The starting design was a 66-residue minibinder set against a methyltransferase from Onygenales.

Target sequence: METNFFSDDGTRERAVTAVRWQEMLVGASRRFGKELGVEERWTVGMEEAGFVGVKEMVYKIPLYAWPKDPHMKELGRYQAACTQEMLQSYSLALFTRVLGWSKAELDALLEQVGNDLRDPKSHLYAKVRVVYGQKGESEYM

Starting binder: SMRRAFEEAIERPSDAVWFLIEAPGDGPELLELRRRPGESQEEYTDRALELFQRRRARRALRRLRQ

This is the structural model for those sequences.
Amino acid sequence: METNFFSDDGTRERAVTAVRWQEMLVGASRRFGKELGVEERWTVGMEEAGFVGVKEMVYKIPLYAWPKDPHMKELGRYQAACTQEMLQSYSLALFTRVLGWSKAELDALLEQVGNDLRDPKSHLYAKVRVVYGQKGESEYM
Amino acid sequence: SMRRAFEEAIERPSDAVWFLIEAPGDGPELLELRRRPGESQEEYTDRALELFQRRRARRALRRLRQ
Repeated sequence: METNFFSDDGTRERAVTAVRWQEMLVGASRRFGKELGVEERWTVGMEEAGFVGVKEMVYKIPLYAWPKDPHMKELGRYQAACTQEMLQSYSLALFTRVLGWSKAELDALLEQVGNDLRDPKSHLYAKVRVVYGQKGESEYM
Repeated sequence: SMRRAFEEAIERPSDAVWFLIEAPGDGPELLELRRRPGESQEEYTDRALELFQRRRARRALRRLRQ
């Protein structure tokens, strides 16, 4: 499960509450996440199923519409529309059941995290893993 | 599981490239997307990412309203 985020120009340091949130989330996940299973190697899984030309790439997805490039800005707009649901989905079980937080304490934190993620001066992005392949034909035909 | 999804996808008659995309907060999603004539691989992947993000945004908005 990927929850980390980055910046290339040091502006991640502006997002103090988001950084704190991410660190707490990782810590809680480690206490629980030893049960989440082994990380799947997707390239191997695709190849074993019969896909060919399998490649893996890492893409940057902005967390907000801060980029000037129209494609990257659009990806960021969609990501920003996901933010509230994403923060709740990541946080609820780990913060309340593992870290012992009340729902009210979590909601207050997530409001501040959301504010950090919407700051256009914080040039935040996530790394998204993309694996692609196509059907093999000659081995089975 | 993702293994089952791969096995189901490989058995379908399709000439599309299959994209598996994993983003923050979601498990991986397998997408079938046909390449357009003259489209570079980079342009193709960009379209896959935009489709993926659009679908995620629509789902997230629906969940918040429910």

Every structure and binding effect described here was computed, not measured.

The binder's strand paired with a target strand through backbone hydrogen bonds to target Arg129, Val131 and Gly133. Its first helix rested on target Trp42, Met46 and Phe51, while its second ran past target Tyr59 and along the helix from His71 to Glu85. Each round made substitutions in the reference, the best design so far.

Round 1 tried R12Q/P13D, and the predicted grip on the target loosened sharply. In the binder's loop, Arg12 had made a backbone hydrogen bond to target Lys135, which Pro13 grazed. The variant could not be placed reliably, perhaps because the loop needed proline's rigidity.

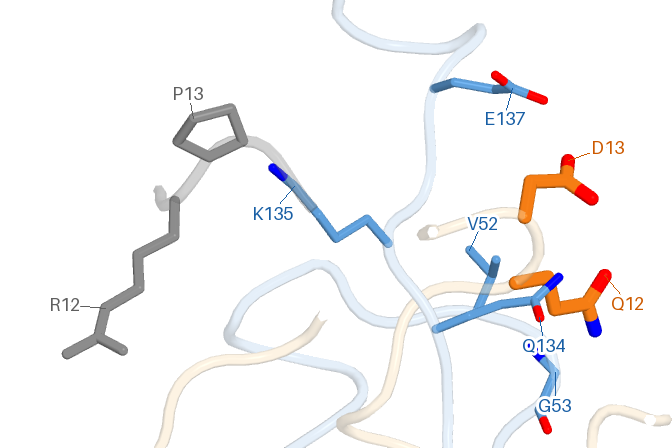
R12Q/P13D overlaid on the earlier pose near target Gln134 and Lys135, with old side chains gray, new ones orange and target residues blue. Throughout, dashed lines are the polar contacts of just the one model drawn; a bond that most other predictions lack is treated as absent in the text.

In round 2, modeling suggested that P24E/R54P greatly loosened binding versus the reference. Binder Pro24, in a loop, had lain against target Tyr90 and Ala126, and binder Arg54 against target Tyr78. No dependable pose emerged. Proline lacks a backbone amide hydrogen and may have disrupted the second helix.

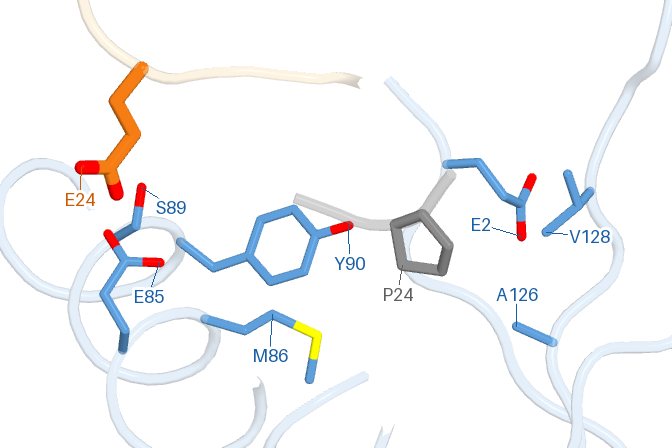
P24E overlaid on the earlier pose near target Tyr90 and Ala126.

Round 3 brought Q53K/R56Q, which I'd call a heavy loser for predicted binding. From the second helix, binder Gln53 and Arg56 had both hydrogen-bonded to target Gln79, and the former also to the backbone of target Leu75. The variant's placement was uncertain, so damage to this network was only a plausible cause.

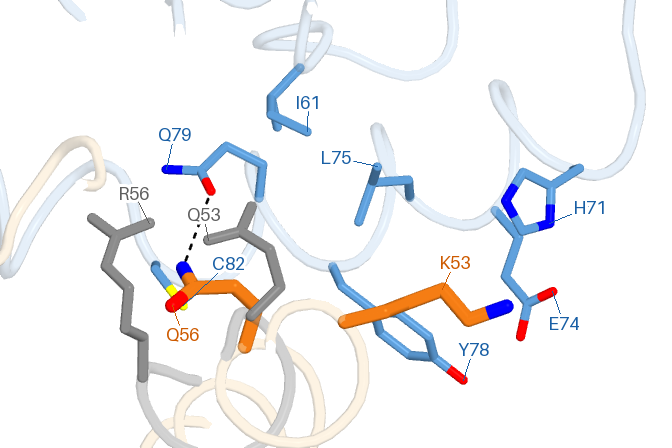
Q53K/R56Q beside target Leu75, Tyr78, Gln79 and Cys82.

Once E11D/R63Q was in the sequence, in round 4, predicted affinity was lower. Binder Arg63 had formed a salt bridge with target Glu85, which the neutral glutamine only brushed. Binder position 11 lost a faint touch on target Lys135, so the missing charge pair seemed the likelier cause.

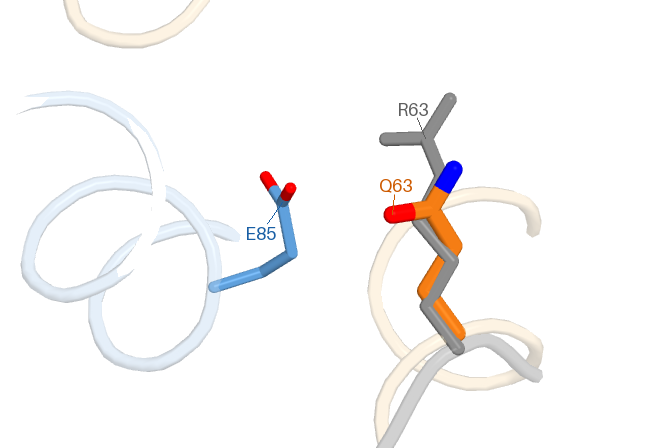
R63Q beside target Glu85.

In round 5's P13L/R56E variant, the binder's computed hold was much weaker. The pair removed the loop proline again and reversed the charge that had faced target Gln79. Either could have been responsible, and there was no trustworthy pose to inspect.

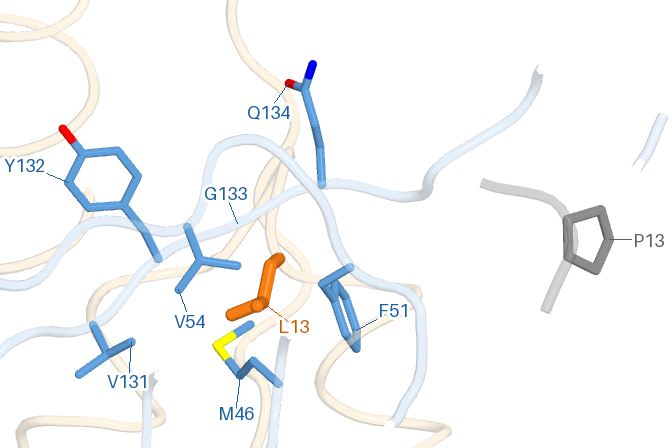
P13L overlaid on the earlier pose near target Phe51 and Gln134.

In the round 6 model, T45S/L61V appeared to leave the binder no better or worse at binding. Binder Ser45 hydrogen-bonded to target Tyr59, where threonine had packed, and binder Val61 skimmed target Ala81 as leucine had. Contacts with target His71 and Leu75 thinned, so gains and losses may have canceled. The reference stayed.

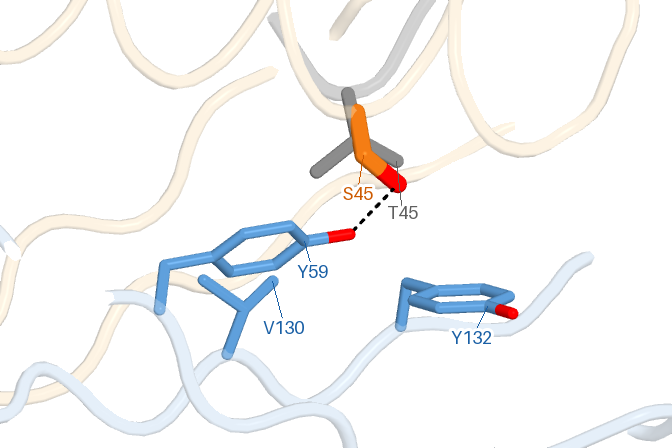
T45S beside target Tyr59, Val130 and Tyr132.

With L20V/A60V in round 7, the predicted grip neither tightened nor loosened. Binder Val20 kept the backbone pairing with target Val131 and packed against target Trp42 and Met46, while binder Val60 kept alanine's partners. Valine seemed tolerated at both sites, but neither was carried forward.

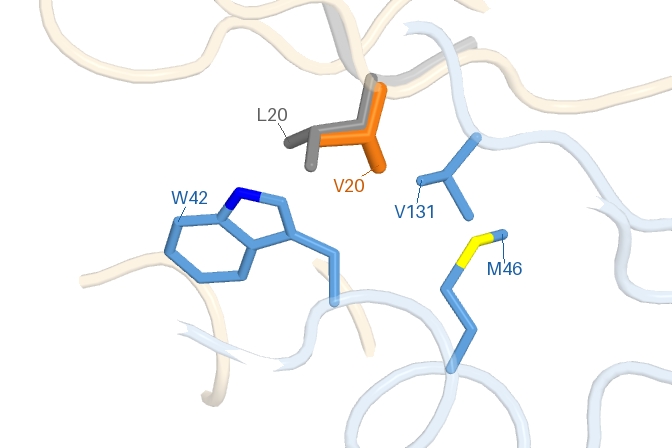
L20V among target Trp42, Met46 and Val131.

The modeled complex in round 8 suggested that P24D/L64R loosened binding. Binder Asp24 met target Met86 and Tyr90, but nearby binder Glu22 lost its salt bridge to target Arg129. Binder Arg64 scarcely reached target Gln84 and Glu85, where leucine had packed, so adding an opposite charge did not guarantee a salt bridge.

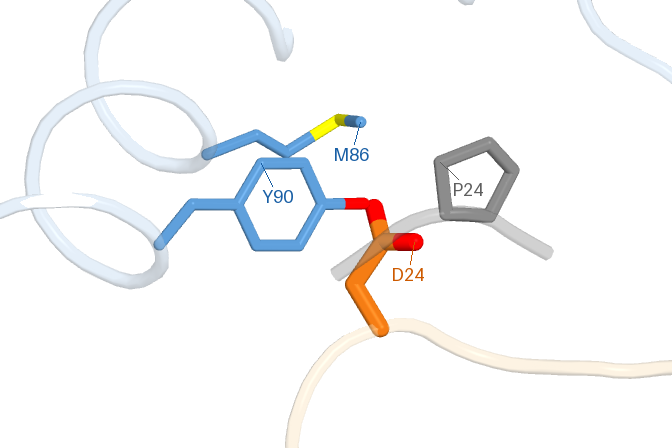
P24D near target Met86 and Tyr90, with the old binder overlaid on the new pose.

Round 9 brought F6E/P24I, which I'd call a loser by a wide margin for predicted binding. Binder Phe6 had covered target Trp42, Gly45 and Met46. Glutamate made no lasting contact, and binder Ile10 lost its packing too. Since binder Ile24 kept proline's partners, the likelier fault was a charge on the first helix's nonpolar face.

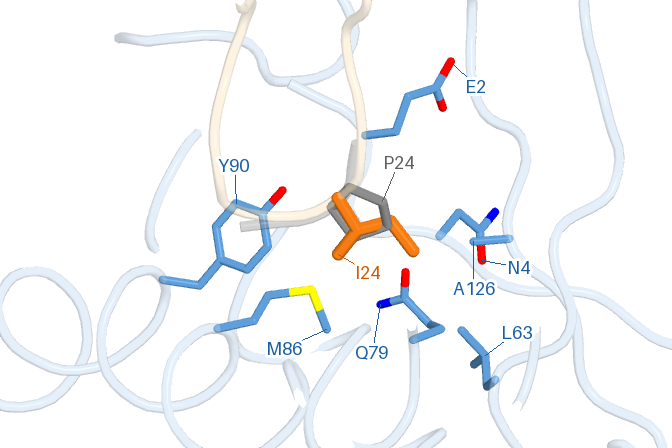
P24I beside target Met86, Tyr90 and Ala126.

Once R54L/L61Y was in place, in round 10, predicted affinity was higher. Binder Leu54 still lay against target Tyr78, and binder Tyr61 settled onto target Ala81, which leucine had hardly reached. Better nonpolar packing along the second helix may have outweighed contacts lost at target Tyr90 and Cys82, though neither substitution was tested alone. This variant became the reference.

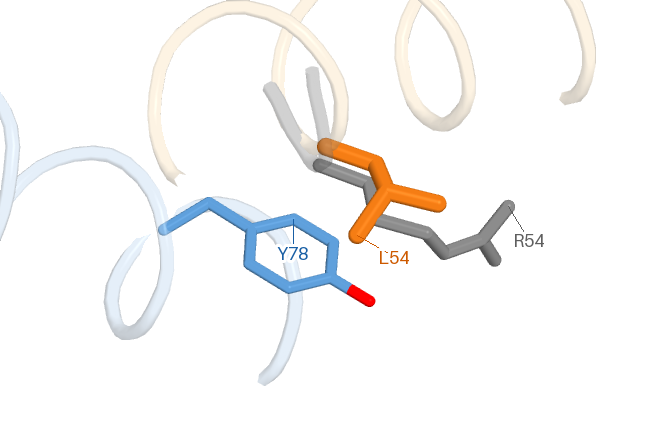
R54L beside target Tyr78.

In round 11's R3L/E22L variant, the modeled hold was far weaker than the new reference's. Binder Leu3 gave up arginine's salt bridge to target Glu48. Binder Leu22 preserved strand pairing but lost glutamate's salt bridge to target Arg129 and hydrogen bond to target Trp42. Packing against those two residues apparently did not compensate.

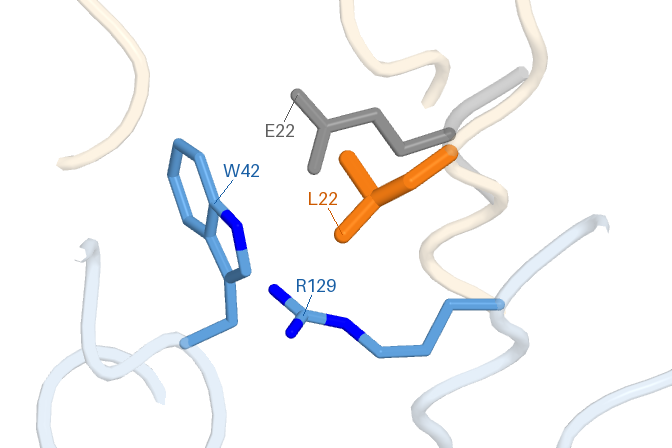
E22L beside target Trp42 and Arg129.

In the round 12 model, G25Y/Q41R appeared to leave the binder worse at binding. Binder Tyr25 reached from its loop to target Glu2, Trp21, Met86 and Tyr90, among others, while binder Arg41 stayed on target Tyr132. However, the second helix lost contacts with target His71 and Leu75, suggesting that the added bulk carried a cost elsewhere.

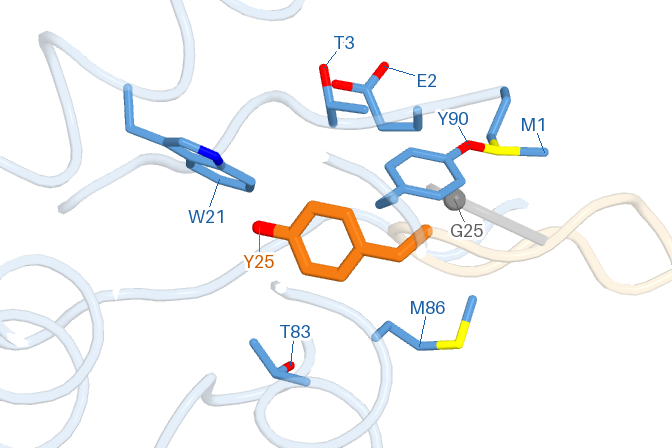
G25Y among target Glu2, Trp21, Met86 and Tyr90.

Round 13 tried M2Y/E22Y, and the computed grip loosened. Both tyrosines leaned on target Trp42, but binder position 22 again lost its polar side-chain bonds. The backbone bond from binder Trp18 to target Gly133 also vanished, hinting at a less well seated strand.

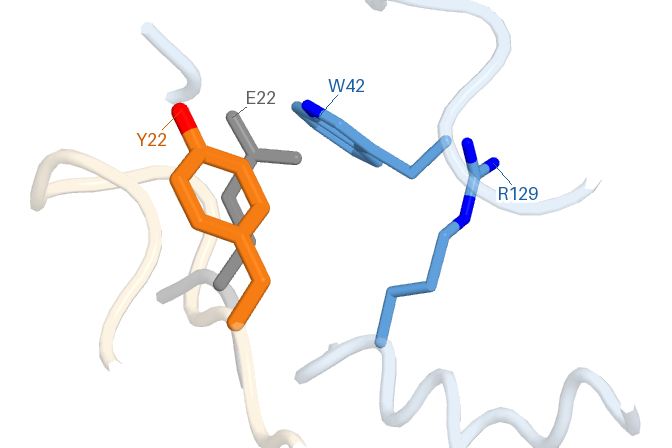
E22Y beside target Trp42 and Arg129.

In round 14, the modeled complex suggested that I10L/Y44F tightened binding. Binder Leu10 retained target Gly50, Phe51 and Lys135, restored a backbone bond to that lysine, and joined binder Phe6 in newly reaching target Ala49. Leucine's different branching may have seated the first helix better, although binder Arg3 lost its salt bridge. Binder position 44 had no stable target contact before or after, but could have helped indirectly. Both substitutions entered the reference.

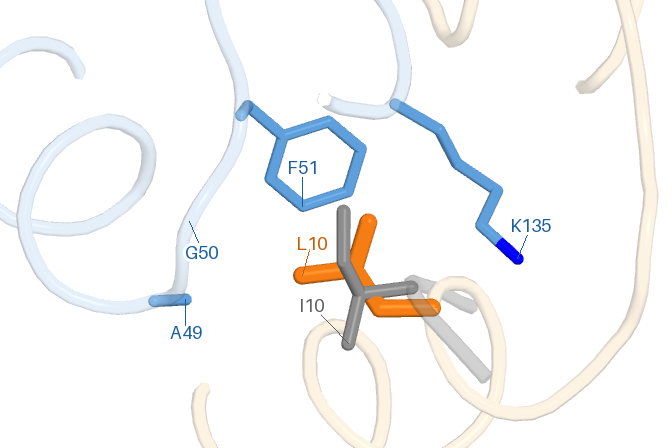
I10L among target Ala49, Gly50, Phe51 and Lys135.

Round 15 brought R56V/L64S, which I'd call a severe loser for predicted binding. Valine's side chain could not replace binder Arg56's hydrogen bond to target Gln79, and serine offered less surface to target Gln84 and Glu85. With no reliable placement, these explanations remained conjecture.

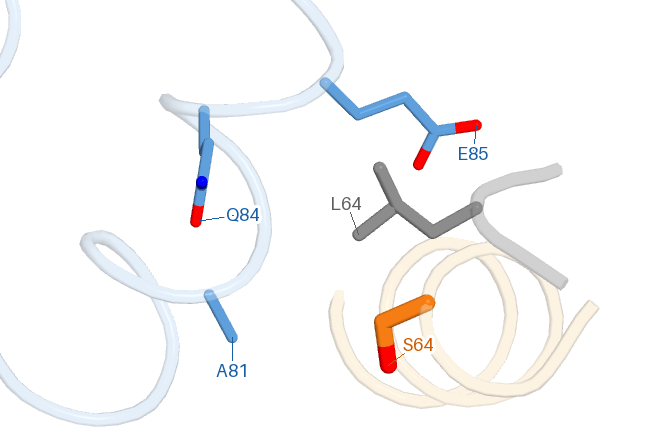
L64S beside target Ala81, Gln84 and Glu85.

Once V17W/R56L was introduced, in round 16, expected affinity was far lower. Binder Val17 had rested on target Tyr132, where tryptophan may have been too bulky, and binder Arg56 was again missing. No convincing pose emerged to distinguish these possibilities.

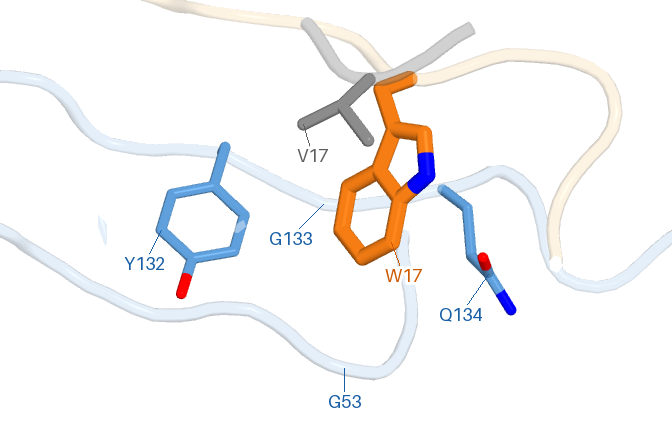
V17W beside target Tyr132, Gly133 and Gln134.

The best design overall came from round 14 and carried I10L/Y44F/R54L/L61Y. It was predicted to bind far better than the start, with a confidently modeled interface.

Final binder: SMRRAFEEALERPSDAVWFLIEAPGDGPELLELRRRPGESQEEFTDRALELFQLRRARRAYRRLRQ

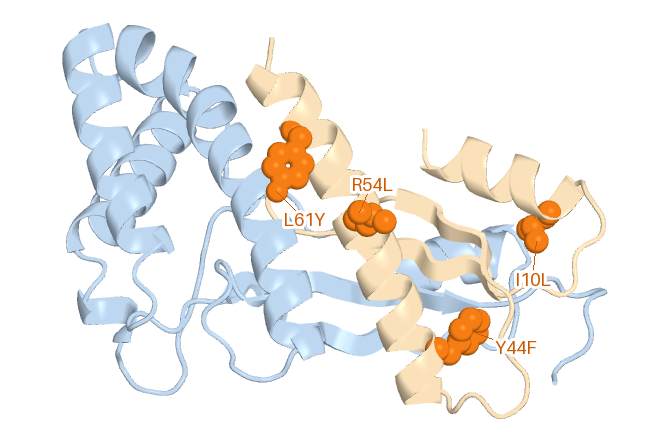
The final complex, with the target pale blue, the binder pale orange and side chains differing from the start as orange spheres.

For this target, the predictions favored a paired strand flanked by well-packed helices. Binder Trp18, Leu20 and Glu22 supplied the backbone pairing, with valine tolerated at position 20. Nonpolar binder Phe6 and Leu10 suited the patch around target Ala49 and Phe51, while binder Leu54 and Tyr61 together suited target Tyr78 and Ala81.

They also favored keeping specific polar partners: binder Glu22 for target Trp42 and Arg129, binder Gln53 and Arg56 for target Gln79, and binder Arg63 for target Glu85. Every variant lacking binder Arg56 lost a reliable pose. Other binder changes to avoid were replacing Pro13, Pro24 or Leu64, enlarging Gly25, putting a charge at position 6, and placing proline in the second helix. Because all substitutions came in pairs, each of these preferences remained an inference.